The target is a bacterial protein containing a DUF302 domain. The site spans its N-terminal segment, a helix with hydrophobic and acidic side chains, and neighboring loops and a strand.

Target sequence: MLELSPRQMQVMERLIEAGFRPIAIPPYESALCMRKGECVAALAPVPNAGMKLLAPPSYLVDGNFSVKLKRGNGEIFVWKKRALAATPERVRELESFKKEIQEILESPPKQ

Starting antibody Fv: VH: QVQLVQSGAEVKKPGASVKVSCKAFGYTFTNYFMHWVRQAPGQGLEWVGWIFPSRGIINYAQKFQGRVTMTRDTSISTAYMELSRLRSDDTAVYYCARQYVTYTYFDIWGQGTMVTVSS VL: DIQMTQSPSSVSASVGDRVTIACRASESYSYTLNWYQQRPGKAPQLLIYADDKLESGVPSRFSGSGSGTDFTLTINSLQPEDFATYYCQQNDDGVWTFGGGTKLEIK

Structure prediction before any mutation:
């Protein structure tokens, strides 16, 4: 059972207020996966601190974490045999997600 | 010791509103989402929506948008669900259920509140 | 939004039987699935979370399995207290969906 400290809980409250939602995705089904739009991140508590990313956020493919790969003159988001084109719109969404979640994770505790 | 205690049964006429309360005991109220789920007689479970009491953030099922209002009073660890413009097919048992902020399941449910809508 | 279809809607069985209840999701996502038990006149109770993890105090005769769109709950060696209605559940993007339920009745 994952029990968060008050400091860690404040981070989760800020994420929820910003529209991030918990979701259960293997292999992180009992961990802190947060979704907003079509993007997802996996988080872990930091002892005596807030929360950190376990891996770079990714674009969901079939409801799972993807890897961005180069393919010809473009890029794709891939999970197993499924791929989505990494269109400018999708890339902008992912970069916005990364920036927003990092800003929340780096914010100091409320004084 | 952890429990959710709901307000008593209600009998309402079509067109009225009902407000059901759910009081939390034995845990930190603001660390959990509070869900509302209803069940018409002889029917299945239907998710109505949730509130996150810490910030008052809500999300309603599309079917109830415009008729449901979820609120809370954190000073007394109580969540509320109000359903307006009642009709006979709103007759159901209404449950509250909690979800810890990092979980994706409901671990504790209230006892349910019967709401009967009849002419 | 995910839609959940349970089958069968009801099943008759005897004490000691093995019963399998199916839940089918409308979308082929990797999201995990929960199961709830509701005894007559009672609130639902969590039975299984994350596809196959038993909630504390749930007997080992209950098991969950499945992935993608197809999930199952299995009850080995039915007991009198297992006669109840079972619901599957998933969430996606803050929206929660229950299956229609499977009523397990004593034969």
């Amino acid at each position: 059972m994952l029990e968060l400290s008050p400091r860690q809980m404040q981070v989760m409250e800020r994420l929820i207020e910003a529209g991030f939602r918990p979701i259960a995705i293997p292999p992180y089904e009992s961990a802190l996966c947060m979704r907003k739009g079509e993007c997802v991140a996996a988080l872990a508590p930091v002892p005596n601190a807030g929360m950190k990313l376990l891996a770079p956020p990714s674009y969901l493919v079939d409801g799972n974490f993807s890897v961005k790969l180069k393919r010809g003159n473009g890029e794709i988001f891939v999970w197993k045999k499924r791929a989505l084109a990494a269109t400018p719109e999708r890339v902008r969404e992912l970069e916005s997600f990364k920036k927003e979640i990092q800003e929340i994770l780096e914010s100091p505790p409320k004084q | 010791q952890v429990q959710l205690v709901q307000s008593g049964a209600e009998v309402k006429k079509p067109g009225a509103s009902v407000k059901v309360s759910c009081k939390a005991f034995g845990y930190t109220f603001t660390n959990y989402f509070m869900h509302w789920v209803r069940q018409a007689p002889g029917q299945g479970l239907e998710w109505v929506g949730w509130i996150f009491p810490s910030r008052g953030i809500i999300n309603y099922a599309q079917k109830f948008q415009g008729r449901v209002t979820m609120t809370r009073d954190t000073s007394i660890s109580t969540a509320y669900m109000e359903l307006s413009r009642l009709r006979s097919d709103d007759t159901a048992v209404y449950y509250c259920a909690r979800q810890y902020v990092t979980y994706t399941y409901f671990d504790i449910w209230g006892q349910g509140t019967m709401v009967t809508v009849s002419s | 939004d995910i839609q959940m279809t349970q089958s069968p809607s009801s099943v008759s069985a005897s004490v000691g039987d093995r019963v399998t209840i199916a839940c089918r999701a409308s979308e082929s996502y990797s999201y995990t699935l929960n199961w709830y038990q509701q005894r007559p006149g009672k609130a639902p109770q969590l039975l299984i979370y994350a596809d196959d993890k038993l909630e504390s105090g749930v007997p080992s005769r209950f098991s969950g399995s499945g992935s993608g769109t197809d999930f199952t709950l299995t009850i080995n060696s039915l007991q009198p207290e297992d006669f109840a209605t079972y619901y599957c559940q998933q969430n996606d993007d803050g929206v929660w969906t229950f299956g229609g339920g499977t009523k397990l009745e004593i034969k």

Antibody residues are marked HC (heavy chain) or LC (light chain), and unmarked residues belong to the target. Numbering is sequential along each chain. All structures and outcomes here are computed predictions, with no experimental test behind them.

## Design 1

HC R55→S + LC T32→N is predicted to impair binding relative to the start. The arginine forms salt bridges with E13 and E17 on the helix, whereas serine only rests against E17. LC N32 still hydrogen-bonds to the A24 backbone but loses P26. Lost charge pairing is a plausible cause, though the edits are not separated.

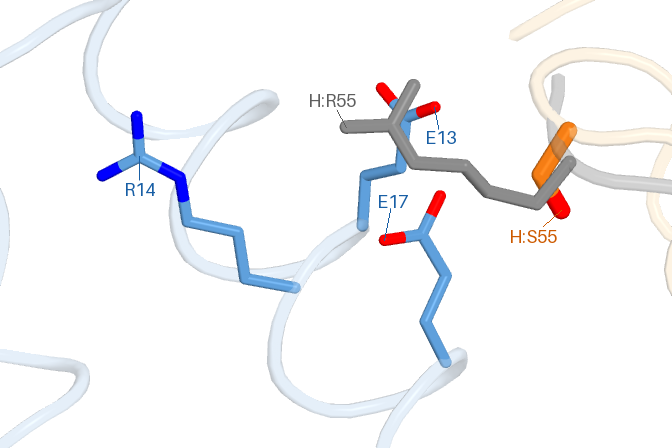
HC R55→S beside target E13, R14 and E17, with the old side chain gray, the new one orange and target residues blue. Dashes in these pictures mark polar contacts in a single prediction; only those that persist from model to model count as bonds in the text.

## Design 2

With HC T102→F + HC T104→Q + LC N91→Y, the modelled interface deteriorates. The phenylalanine adds contact with L2, and the tyrosine a hydrogen bond to the A24 backbone. However, HC Q104 loses I23 and A24, and HC Y100 loses its bond to the L4 backbone. The larger side chains may fit poorly together. The start remains the running best.

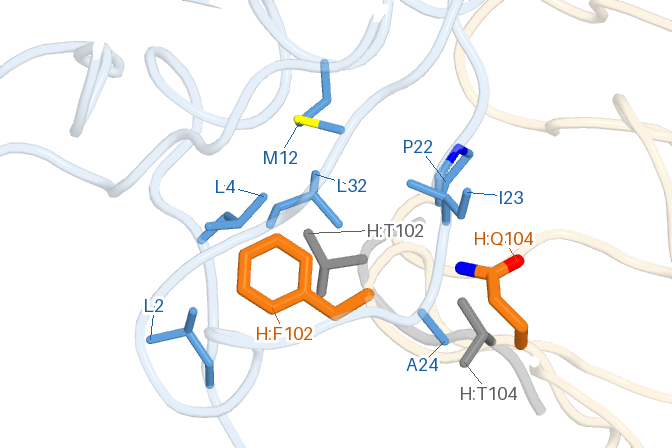
HC T102→F + HC T104→Q among target L2, L4, P22, I23, A24 and L32.

## Design 3

HC N31→K + HC Y103→T + LC Y31→A is predicted to improve binding. The lysine keeps the M9 contact and adds a salt bridge to E3 and a hydrogen bond to the L4 backbone. Removing the tyrosines costs HC 103 its M1 contact, and LC 31 its contacts with I25, R35 and G63. The lysine may outweigh these losses, but its share is not isolated. All three edits carry forward.

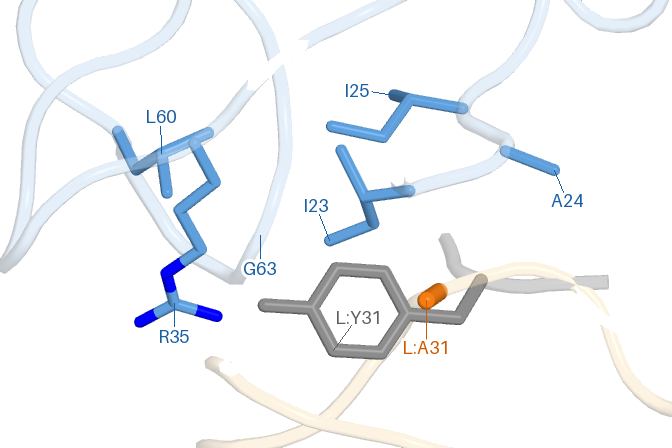
LC Y31→A near target I23, I25, R35 and G63.

## Design 4

HC S54→K + HC Y100→R is expected to reduce affinity sharply. The new side chains form salt bridges with E13 and E3, respectively. Yet the tyrosine's hydrogen bonds to the L2 and L4 backbone vanish, and HC K31 lets go of E3 and L4. Added charge seems a poor substitute for that hold on the N-terminal segment.

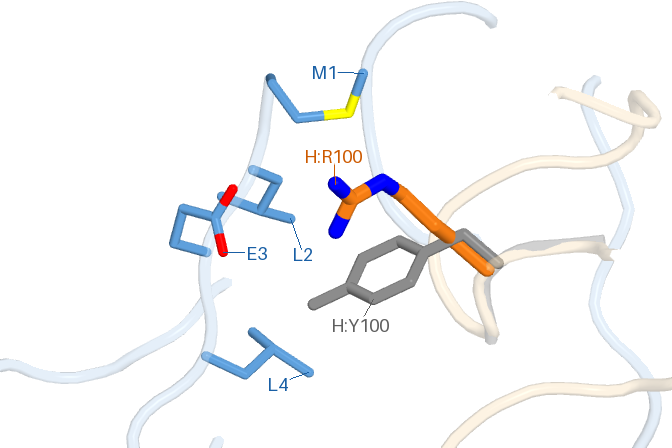
HC Y100→R beside target M1, L2, E3 and L4.

## Design 5

HC I57→N + LC D92→H is computed to be strongly unfavorable. The isoleucine lies against I16 and E17, while the more polar asparagine keeps only I16. The histidine gives up the aspartate's salt bridge to R35 and finds no lasting partner. Either loss could matter.

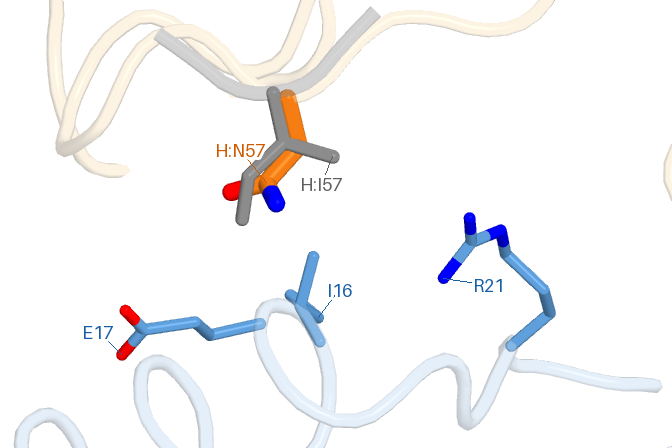
HC I57→N near target I16, E17 and R21.

## Design 6

The modelled interface deteriorates markedly with HC V101→I + LC T32→Y. The isoleucine adds I16, and the tyrosine spreads onto I25, Y28 and E29. One mode of hydrogen bonding to the A24 backbone disappears, as does the bond from HC K31 to L4. The added bulk may shift the antibody out of its preferred position.

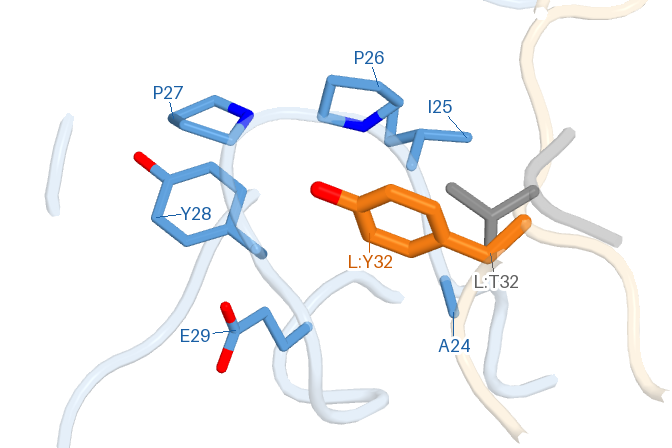
LC T32→Y along the target stretch from A24 to E29.

## Design 7

LC N91→D is predicted to boost binding and joins the running best. The asparagine only grazes P22 and the aspartate has no persistent target contact, so direct contacts do not explain the gain. The effect may be indirect: LC D93 now pairs with R35 and hydrogen-bonds to the G37 backbone, while LC K53 pairs with E29.

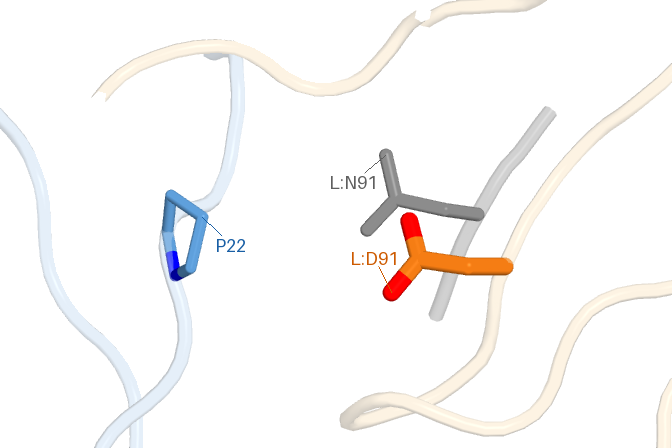
LC N91→D near target P22.

## Design 8

HC F52→L + LC T32→Y is predicted to diminish binding greatly. The phenylalanine covers both E13 and I16, but leucine reaches only I16. The tyrosine adds I25 and a hydrogen bond to E29, while LC K53 loses its salt bridge to that glutamate. Thinner helix packing and crowding at the loop are both possible causes.

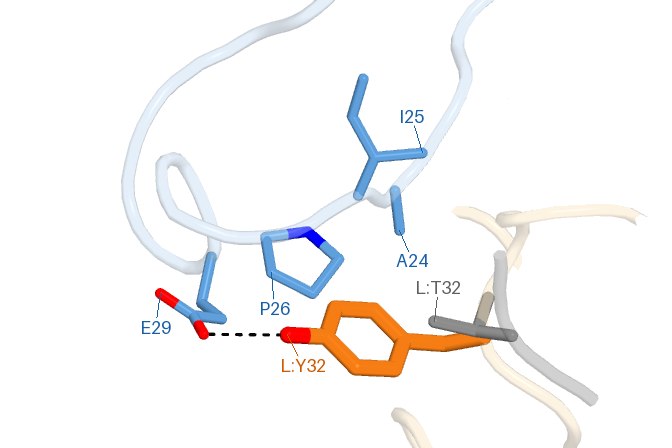
LC T32→Y beside target A24, I25, P26 and E29.

## Design 9

HC F33→Y + HC S54→G leaves predicted binding about the same, and neither edit is kept. Tyrosine meets I16 and P22 just as phenylalanine does. Glycine forfeits the serine's hydrogen bond to E13, which suggests that this bond is dispensable here.

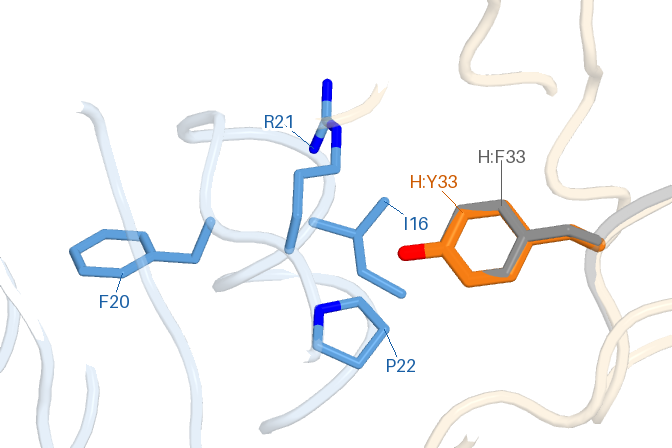
HC F33→Y among target I16, F20, R21 and P22.

## Design 10

HC F52→G + HC T102→N + LC G94→N is computed to be highly unfavorable. Beforehand, HC F52 covers E13 and I16, HC T102 meets L32, and LC G94 skims R21. The edited antibody cannot be placed reliably on the target, so its contacts offer no explanation.

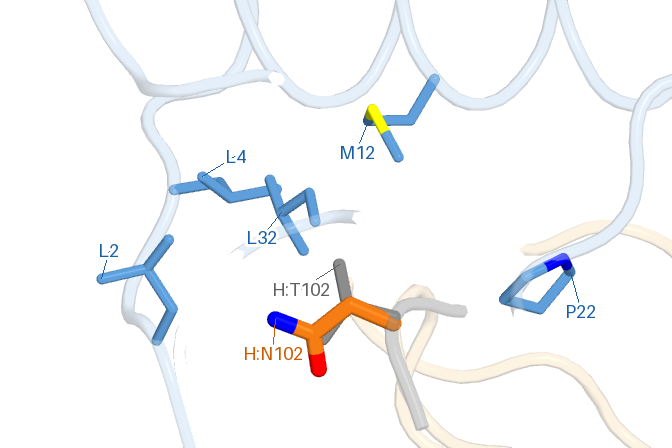
HC T102→N with target L2, L4, M12, P22 and L32.

## Design 11

Expected affinity is essentially unchanged by LC A31→F + LC D93→E, so the running best stands. Phenylalanine reaches I23, where alanine has no stable contact. Glutamate keeps the hydrogen bond to the G37 backbone but trades the R35 salt bridge for contact with K36. The effects may be small or may cancel.

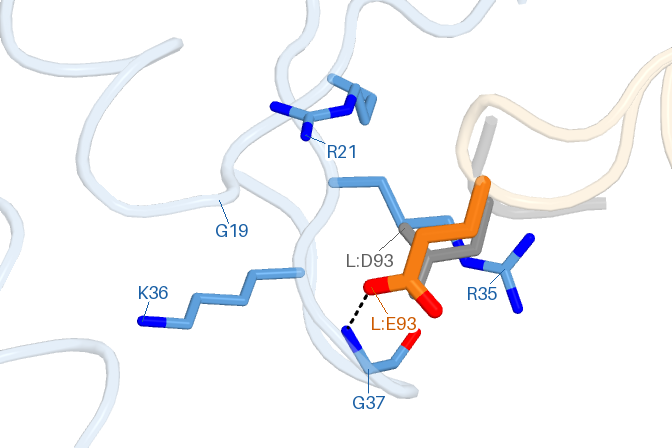
LC D93→E beside target R35, K36 and G37.

## Design 12

HC T102→E is predicted to impair binding severely. Threonine touches L32, and glutamate adds L2, L4 and a hydrogen bond to the L2 backbone. That puts a carboxylate among leucines with no salt bridge, and stripping water from the charge probably costs more than the new contacts return.

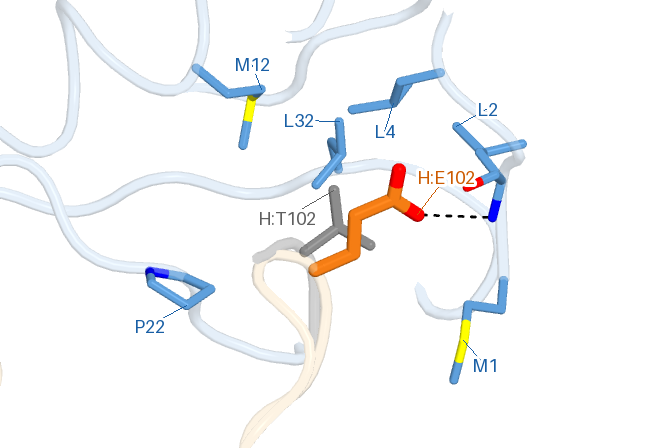
HC T102→E among target L2, L4, M12 and L32.

## Design 13

With LC D51→T + LC D93→N, the modelled interface improves, and both edits carry forward. The asparagine replaces the R35 salt bridge with a hydrogen bond, keeps the bond to the G37 backbone and also nestles against G37. LC 51 goes from brushing P26 to no regular contact, while LC S28 gains a hydrogen bond to D62. A better polar fit may contribute, but neither edit can take sole credit.

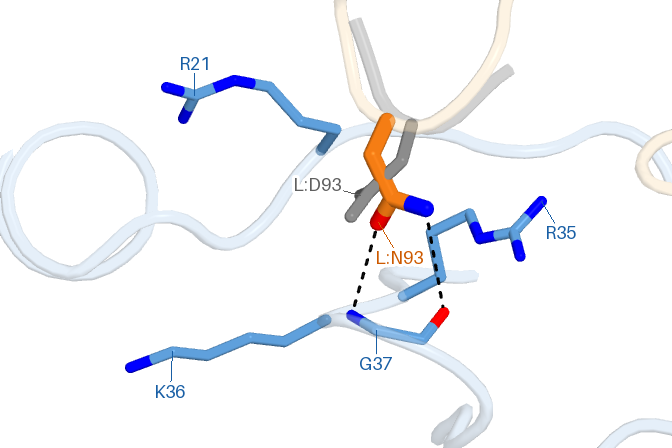
LC D93→N near target R21, R35, K36 and G37.

## Design 14

HC F52→L + HC Y100→T + LC T32→Y is expected to reduce affinity substantially. HC 52 exchanges E13 and I16 for M12. HC T100 keeps M1 but loses both packing and hydrogen bonding with L2, while LC Y32 adds I25. With three parts of the interface altered, the blame cannot be apportioned.

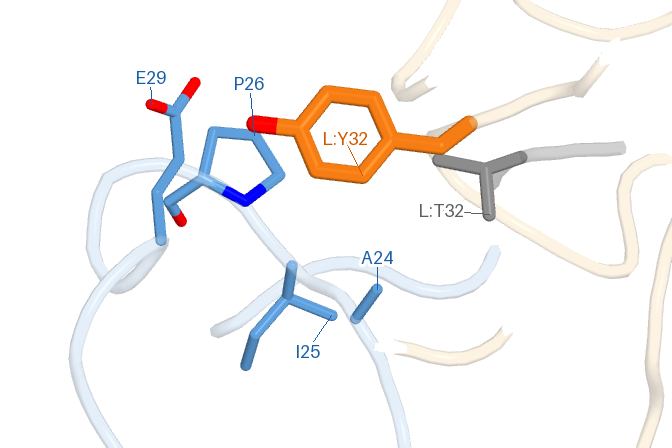
LC T32→Y next to target A24, I25, P26 and E29.

## Design 15

HC Y100→K is predicted to diminish binding. The tyrosine lies against M1 and L2 and hydrogen-bonds to the L2 backbone, whereas lysine hardly reaches M1. HC K31 also loses its bond to L4. This single edit suggests that the ring and hydroxyl hold the N-terminal segment in a way a flexible cation cannot.

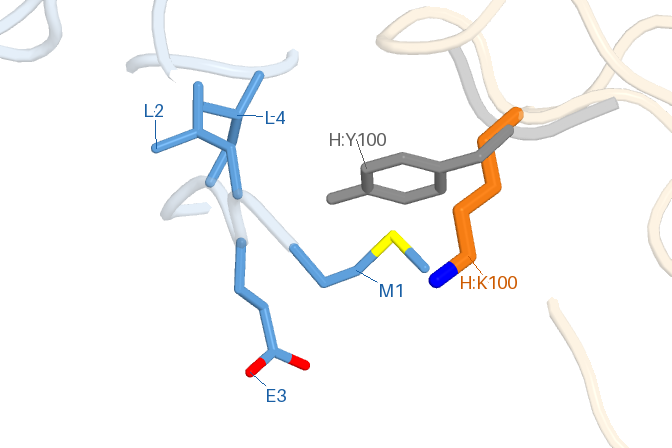
HC Y100→K beside target M1, L2, E3 and L4.

## Design 16

LC S28→H is computed to be roughly neutral and is not kept. Histidine stays against D62 without the serine's hydrogen bond, so that bond appears to contribute little.

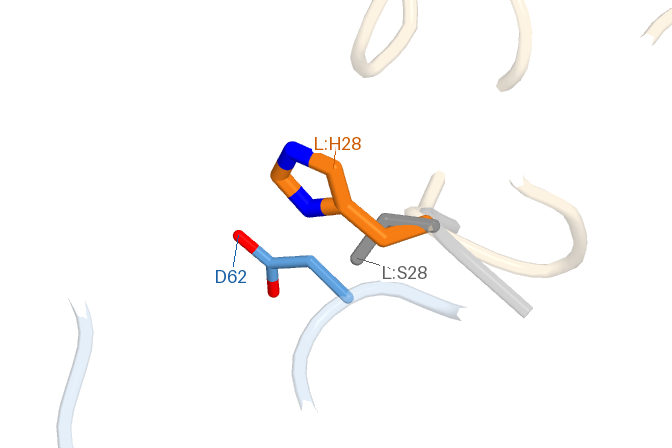
LC S28→H beside target D62.

## The overall best

Design 13 is the best overall and is predicted to bind far better than the start. It carries HC N31→K + HC Y103→T + LC Y31→A + LC D51→T + LC N91→D + LC D93→N.

Final sequence: VH: QVQLVQSGAEVKKPGASVKVSCKAFGYTFTKYFMHWVRQAPGQGLEWVGWIFPSRGIINYAQKFQGRVTMTRDTSISTAYMELSRLRSDDTAVYYCARQYVTTTYFDIWGQGTMVTVSS VL: DIQMTQSPSSVSASVGDRVTIACRASESYSATLNWYQQRPGKAPQLLIYATDKLESGVPSRFSGSGSGTDFTLTINSLQPEDFATYYCQQDDNGVWTFGGGTKLEIK

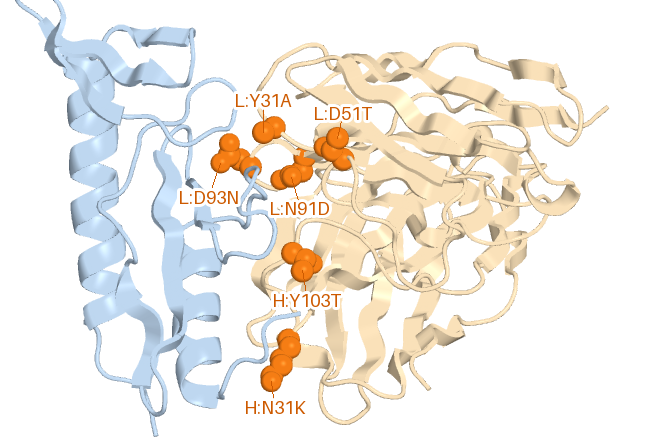
The final complex, with the target pale blue, the antibody pale orange and side chains that differ from the start as orange spheres.

At the target's N-terminal segment, the predictions favor tyrosine at HC 100 and a small, uncharged threonine at HC 102 facing L32, both supported by single edits. Lysine at HC 31 adds a hydrogen bond to the L4 backbone. Along the helix, they favor aromatic rings at HC 33 and HC 52, aliphatic side chains at HC 57 and HC 101, and arginine at HC 55 for E13 and E17, although these preferences and the lysine's rest on combined edits.

On the light chain, the models favor a compact threonine at LC 32 against A24 and P26, aspartate at LC 91 despite its lack of direct contact, and a polar side chain such as asparagine at LC 93 for R35 and G37. The aspartate at LC 92 is probably worth keeping.

The predictions argue against a negative charge at HC 102 and against trading HC Y100 for a cation. Every design that shrinks HC F52 or puts tyrosine at LC 32 also fares far worse, though always alongside other edits. In these models, additional contacts are no guarantee of improvement when a side chain's size or charge does not suit its surroundings.